# Side-chain edits in a minibinder against an Actinomycetota four-helix bundle protein

The target, a four-helix bundle protein from an Actinomycetota bacterium, or possibly one domain of it, has the sequence: MATARYKDSDLVLALTQVAQISSGLLSVAKYDSLRTVDQPSSALIVQRMGSWGAALTAAGLASNQSSRSYRRKFEPADAVRWTKKYLATTAKPSYQEFSQWLQQQPDAPSAQTCRNLAGSWQALIKKAKN

The starting binder, 86 residues long, has the sequence: SEAFFDHITNRPADWFARNAPNEEEVEKHAVSGAELWSIIKELYEKNPRMREIIELLASGDLTEEQEHKLLSELHKEIIKVRDARQ

Co-folded model of the target and the binder:
Amino acid sequence: MATARYKDSDLVLALTQVAQISSGLLSVAKYDSLRTVDQPSSALIVQRMGSWGAALTAAGLASNQSSRSYRRKFEPADAVRWTKKYLATTAKPSYQEFSQWLQQQPDAPSAQTCRNLAGSWQALIKKAKN
Amino acid sequence: SEAFFDHITNRPADWFARNAPNEEEVEKHAVSGAELWSIIKELYEKNPRMREIIELLASGDLTEEQEHKLLSELHKEIIKVRDARQ
């Protein structure tokens, strides 16, 4: 195995150094555009630390995790349950109205996610009416 | 907006680094985050299938299996664009 050029502490230091000269959330694009040749690439940081989010957390850099932590993994049954709730509110369902309705619901998936989980809008409606 | 592409670019970057075999391959073959941003914007604007994938990834509502499949497809197209630019 090759000896690593960087210690884990070097990765954290590079992140904090670049964050100091950046504004807003530190993305891989901003980091790689601002880093020096002596600092590790974003790809090396991600591979060693597991994810960009984990790396930012380790460096004490905030807010990327809170935005991402609100996202949920949804199963096909979740899509059907939410669609049943929508169908109870209208006699004339439409995909566009479903999408707008979901956006107003706390913790709901997007309409695109529901469609993807069911295969199609028509398949989703069919499953939800059973 | 620039914030949207800043955010979404992290996803394929994470995926590539996780799926690369070692640090040497990462250092040798990784698309820089800045170039990745540019390529993702191009795909979003010009390729309807990639636009759909990018929007699904941005929703955050996918299972790990679904996300992996979409990121693999996106990565293949990213490499095609990178290679065409050379």

At the outset, binder helix 1 runs past target S27, V28, K30, W52 and R68, while helix 2 meets target A43, L44, Q47 and R48. Binder helix 3 reaches target A29 and D32, and the loop after helix 4 touches target F74, S110 and T113.

All structures and binding outcomes here are computed predictions, with nothing measured. Every edit is to the binder, and each mutant is compared with the reference, the best design up to that point.

## 1. Positions 11, 30, 57 and 61

Computed against the reference, R11→Y, A30→V, L57→Y and D61→H are together negative for binding. Loop residue D61 hydrogen-bonds to target S110 and T113 and rests against F74, whereas histidine holds no lasting contact. Binder Y11 only grazes target R68, V30 settles against target A43, and Y57 stays unengaged. The pose shifts, plausibly because the aspartate anchor is gone, and the starting design remains the reference.

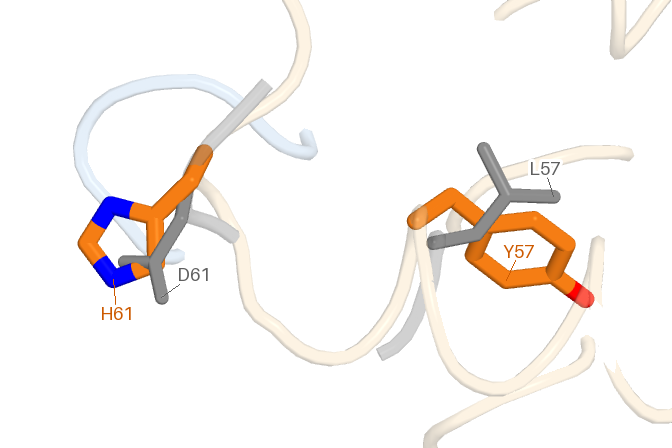
D61→H and L57→Y, with the old binder laid onto the new pose, show old side chains in gray and new in orange; target residues, blue elsewhere, are too distant to be drawn. Throughout, dashed lines are the polar contacts of just the one model drawn; some don't hold up in repeat predictions, and the text doesn't count them.

## 2. Positions 21, 27, 34 and 61

With P21→H, E27→F, A34→F and D61→L, the binder is predicted to bind the target far less readily. No reliable pose emerges. Leucine cannot reproduce the side-chain hydrogen bonds of D61, and the phenylalanines add bulk near target L44 and S33, so several causes are possible.

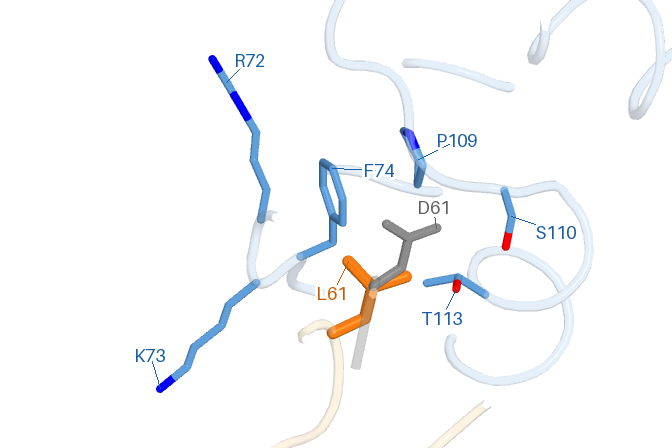
D61→L is overlaid on the earlier pose beside target F74, S110 and T113.

## 3. Positions 11, 23, 58 and 66

The predicted effect of R11→S, E23→Y, A58→I and Q66→E is a large loss in affinity. The model cannot place this mutant with confidence. In the reference, binder E23 on helix 2 forms a salt bridge with target R48, which uncharged tyrosine cannot replace. That is the clearest chemical cost, although it is not isolated.

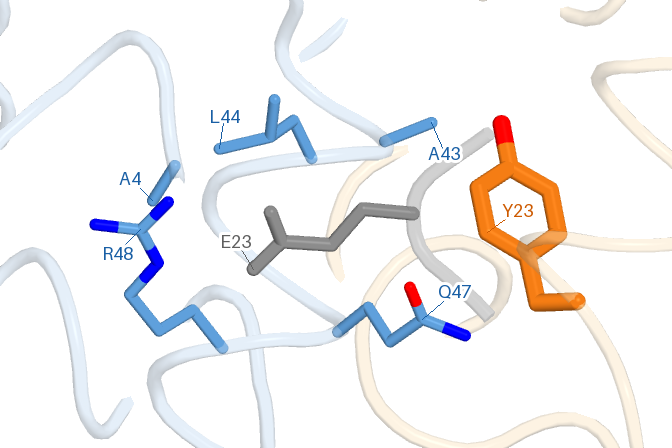
E23→Y is overlaid on the earlier pose near target L44, Q47 and R48.

## 4. Positions 11 and 20

Following R11→K and A20→S, predicted binding is enhanced. On helix 1, binder R11 lies against target R68, pressing like charges together. Lysine is also positive but keeps no steady contact here, which may ease the repulsion. Binder S20 preserves the loop's backbone hydrogen bond to target Q47. Both edits enter the reference.

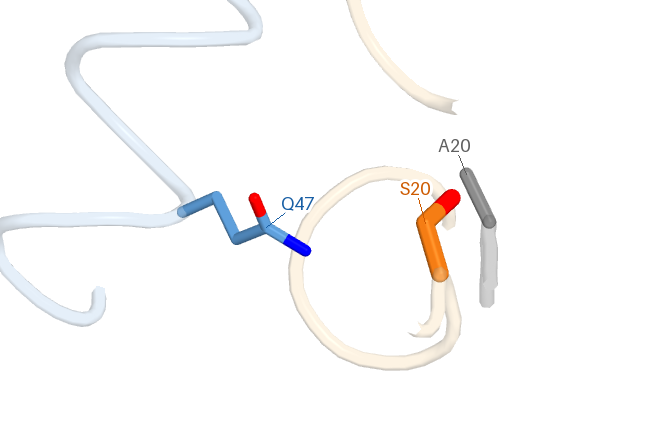
A20→S is shown beside target Q47.

## 5. Positions 7, 10, 31 and 35

Versus the reference, the mutant with H7→F, N10→D, V31→I and E35→L is predicted to be the stronger binder. Binder F7 trades a hydrogen bond to target N64 for packing against N64, Y70 and R71, a surface that seems to suit a nonpolar ring. Binder D10 keeps the hydrogen bond to the target V28 backbone and now lies against S27 and V28.

The pose shifts, bringing binder R18 onto target G50 and S51. Binder I31 and L35 stay off the target, so helix 1 is the likelier source of the gain. All four edits are carried forward.

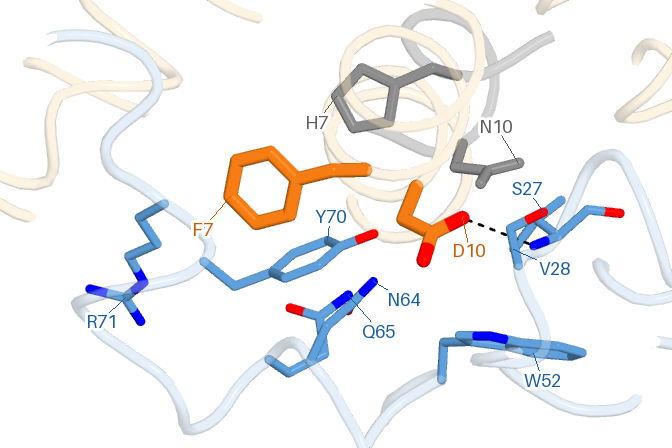
N10→D and H7→F appear with target S27, V28, N64, Y70 and R71.

## 6. Positions 3, 7, 10 and 58

Computed against the reference, A3→D, F7→M, D10→S and A58→V are strongly negative for binding. Binder M7 only brushes target N64, giving up the ring's packing on Y70 and R71. The shorter S10 leaves target S27 and V28 for W52, and neither binder D3 nor V58 engages. The pose shifts, suggesting that helix 1 has lost its footing. The edits are dropped.

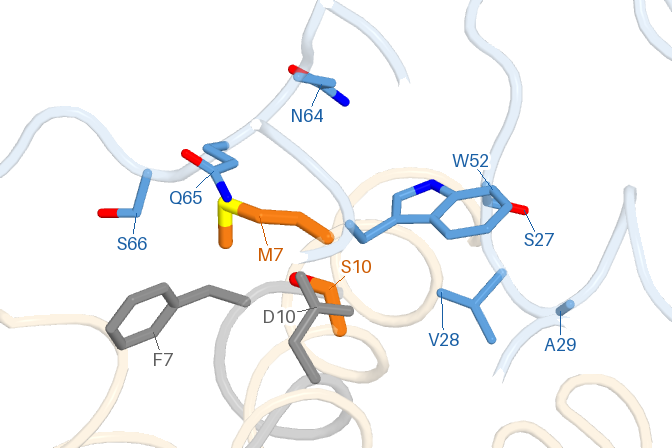
D10→S and F7→M appear with target S27, V28, W52 and N64.

## 7. Positions 27, 36 and 70

With E27→R, L36→Q and L70→F, the binder is expected to bind the target more readily. On helix 2, arginine gives up the hydrogen bond of E27 to target S41 and its packing on L44. None of the new side chains holds a steady contact, so their own contacts do not explain the gain.

The effect may be indirect: binder F4 now meets target Y70, F7 reaches target S69, and K11 hydrogen-bonds to the target R68 backbone. This mutant becomes the reference.

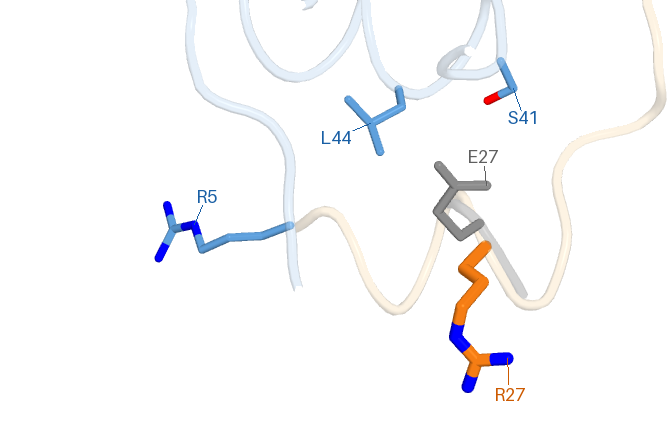
E27→R is shown with target R5, S41 and L44.

## 8. Positions 6, 30, 52 and 58

For D6→I, A30→R, E52→N and A58→G, the prediction is a large loss in affinity. No dependable pose is found. Isoleucine cannot keep the salt bridge from binder D6 to target K30. Glycine may also loosen helix 4, where the binder A58 backbone hydrogen-bonds to that of target Y70.

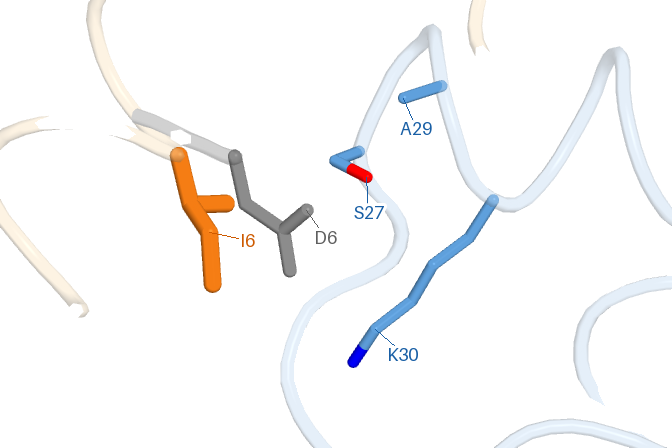
D6→I is overlaid on the earlier pose near target S27, A29 and K30.

## 9. Positions 10 and 17

Following D10→N and A17→E, predicted binding is sharply reduced. The mutant's placement is uncertain. Binder A17 fits against target A43 and V46, a nonpolar patch ill suited to a larger, charged residue. Since asparagine at binder position 10 bonded to the target V28 backbone in earlier designs, the glutamate is the likelier cause.

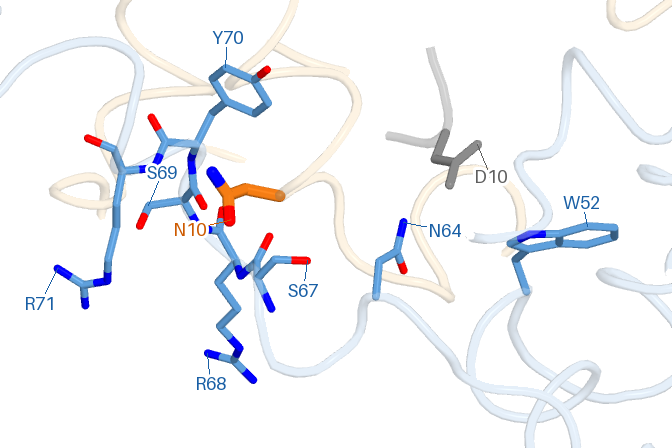
D10→N is overlaid on the earlier pose, with target W52, N64, R68 and Y70 drawn.

## 10. Positions 13 and 52

Versus the reference, the mutant with A13→F and E52→Q is predicted to be much the weaker binder. It finds no convincing pose. Binder A13 sits against target V28, where a phenyl ring may not fit. Binder E52 only skirts target S110 and Q112, making crowding at position 13 the more natural inference.

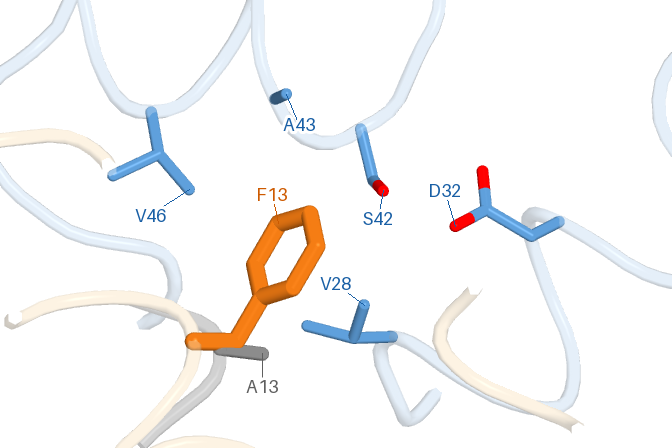
A13→F is shown with target V28, D32, A43 and V46.

## 11. Positions 6 and 23

Computed against the reference, D6→N and E23→V are strongly negative for binding. Binder N6 still touches target S27 but loses the salt bridge to K30. Binder V23 rests on target Q47, giving up L44 and the salt bridge to R48. The pose shifts, and binder K11 releases the target R68 backbone. The acidic charges appear to matter, though their shares cannot be separated.

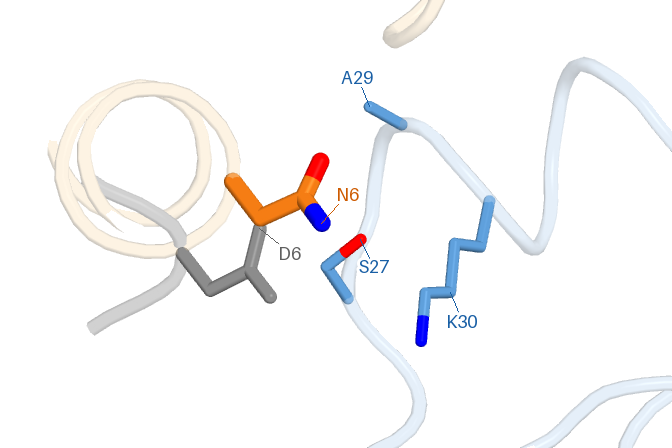
D6→N is shown beside target S27, A29 and K30.

## 12. Positions 4, 52 and 56

With F4→K, E52→W and L56→R, the binder is predicted to bind far less readily. No trustworthy pose results. Binder F4 lies against target Y70 and binder L56 against target Q112, so charges replace nonpolar packing at both sites. Tryptophan may also crowd the edge of the interface.

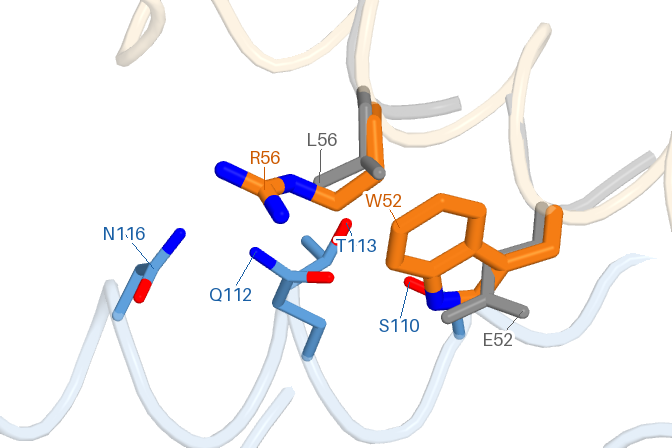
E52→W and L56→R are overlaid on the earlier pose near target S110, Q112, T113 and N116.

## 13. Positions 11, 29, 34 and 80

The expected result of K11→Q, H29→L, A34→E and K80→A is a large loss in affinity. The complex cannot be modelled confidently. Glutamine may not sustain the bond from binder K11 to the target R68 backbone. Binder A34, on helix 3, nestles against target S33, where glutamate would add bulk and negative charge near target D32. Binder H29 and K80 have no steady contacts to lose.

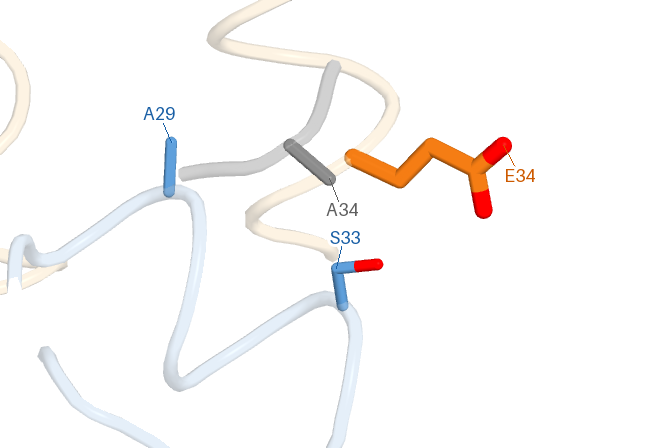
A34→E is overlaid on the earlier pose beside target A29 and S33.

## 14. Positions 14, 20, 30 and 57

Following D14→M, S20→L, A30→S and L57→Y, predicted binding is greatly reduced. The pose is left unresolved. Binder D14 lies on target S51 and hydrogen-bonds to the W52 backbone, a role methionine is poorly equipped to fill. The other edited positions touch the target only lightly, which directs suspicion toward position 14.

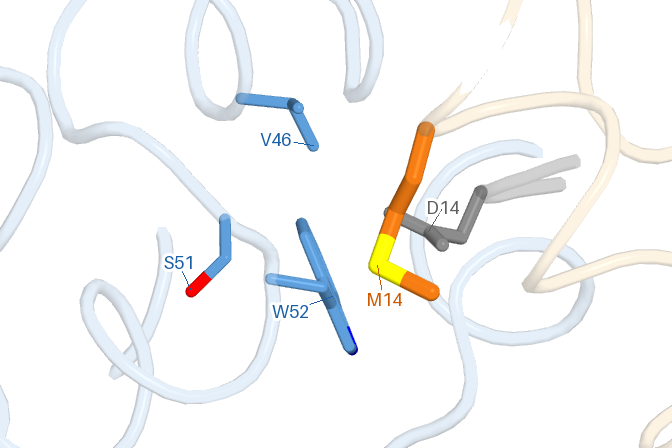
D14→M is shown with target V46, S51 and W52.

## 15. Positions 22 and 23

Versus the reference, the mutant with N22→H and E23→Q is predicted to be a far weaker binder. It has no well-defined pose. Glutamine keeps roughly the shape of binder E23 but lacks the charge that pairs with target R48. Since binder N22 only grazes target Q47, the lost salt bridge is the likelier explanation, consistent with mutants 3 and 11.

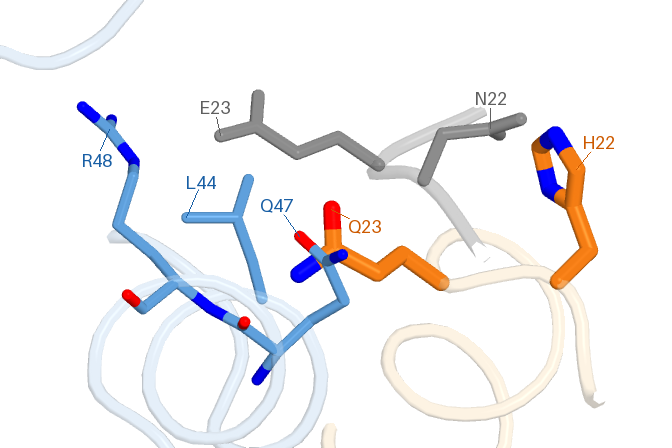
E23→Q and N22→H are overlaid on the earlier pose near target L44, Q47 and R48.

## 16. Positions 4 and 20

Computed against the reference, F4→G and S20→A are strongly negative for binding. The model settles on no reliable arrangement. Glycine removes the ring that meets target Y70 and may fray the start of helix 1. Alanine at binder position 20 was accommodated in the starting design, so the loss of F4 probably weighs more.

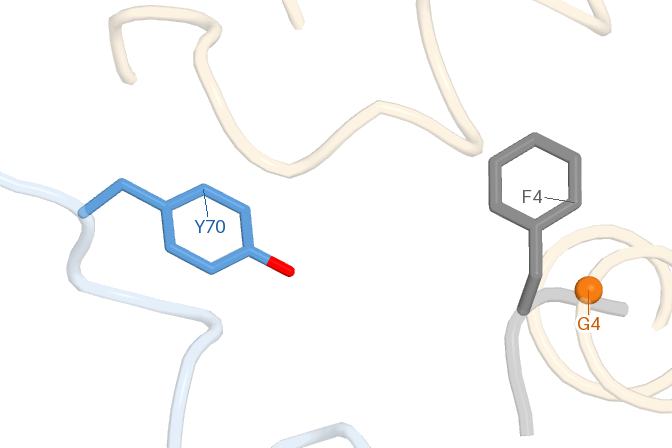
F4→G is shown beside target Y70.

## 17. Positions 11, 34 and 80

With K11→Q, A34→E and K80→A, the binder is expected to bind far less readily. Again no secure pose appears. This is mutant 13 without H29→L, so that edit is not needed for the loss. Disturbed contacts at target R68 and S33 remain plausible causes, and the reference is unchanged.

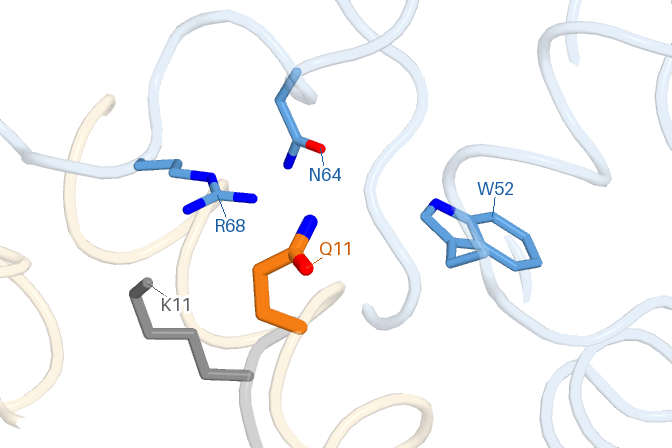
K11→Q is overlaid on the earlier pose with target W52, N64 and R68.

## The best design and what the target favors

The best design is mutant 7, which carries H7→F, N10→D, R11→K, A20→S, E27→R, V31→I, E35→L, L36→Q and L70→F. It is predicted to bind far better than the start, with a confidently modelled interface.

Its sequence is: SEAFFDFITDKPADWFARNSPNEEEVRKHAISGALQWSIIKELYEKNPRMREIIELLASGDLTEEQEHKFLSELHKEIIKVRDARQ

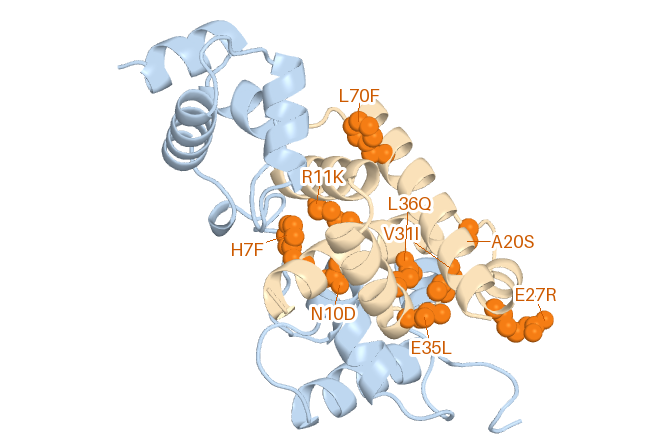
The whole final complex shows the target in pale blue and the binder in pale orange, with side chains that differ from the start as orange spheres.

Because edits always came in groups, preferences at single positions are inferences. The predictions favor an interface carried largely by binder helix 1: aromatic F4 and F7 against target Y70, small A13 and A17 against target V28, A43 and V46, and D10, K11 and D14 hydrogen-bonded to the target backbone at V28, R68 and W52. They also favor acids at binder positions 6 and 23, opposite target K30 and R48, a small residue at 34 beside target S33, and nonpolar L56 against target Q112. Binder D61, prominent at the start, is no longer a steady contact.

The changes to avoid, on these predictions, are neutralizing the acids at binder positions 6 and 23, removing the rings at 4 and 7, enlarging the alanines at 13, 17 and 34, and pressing an arginine against target R68.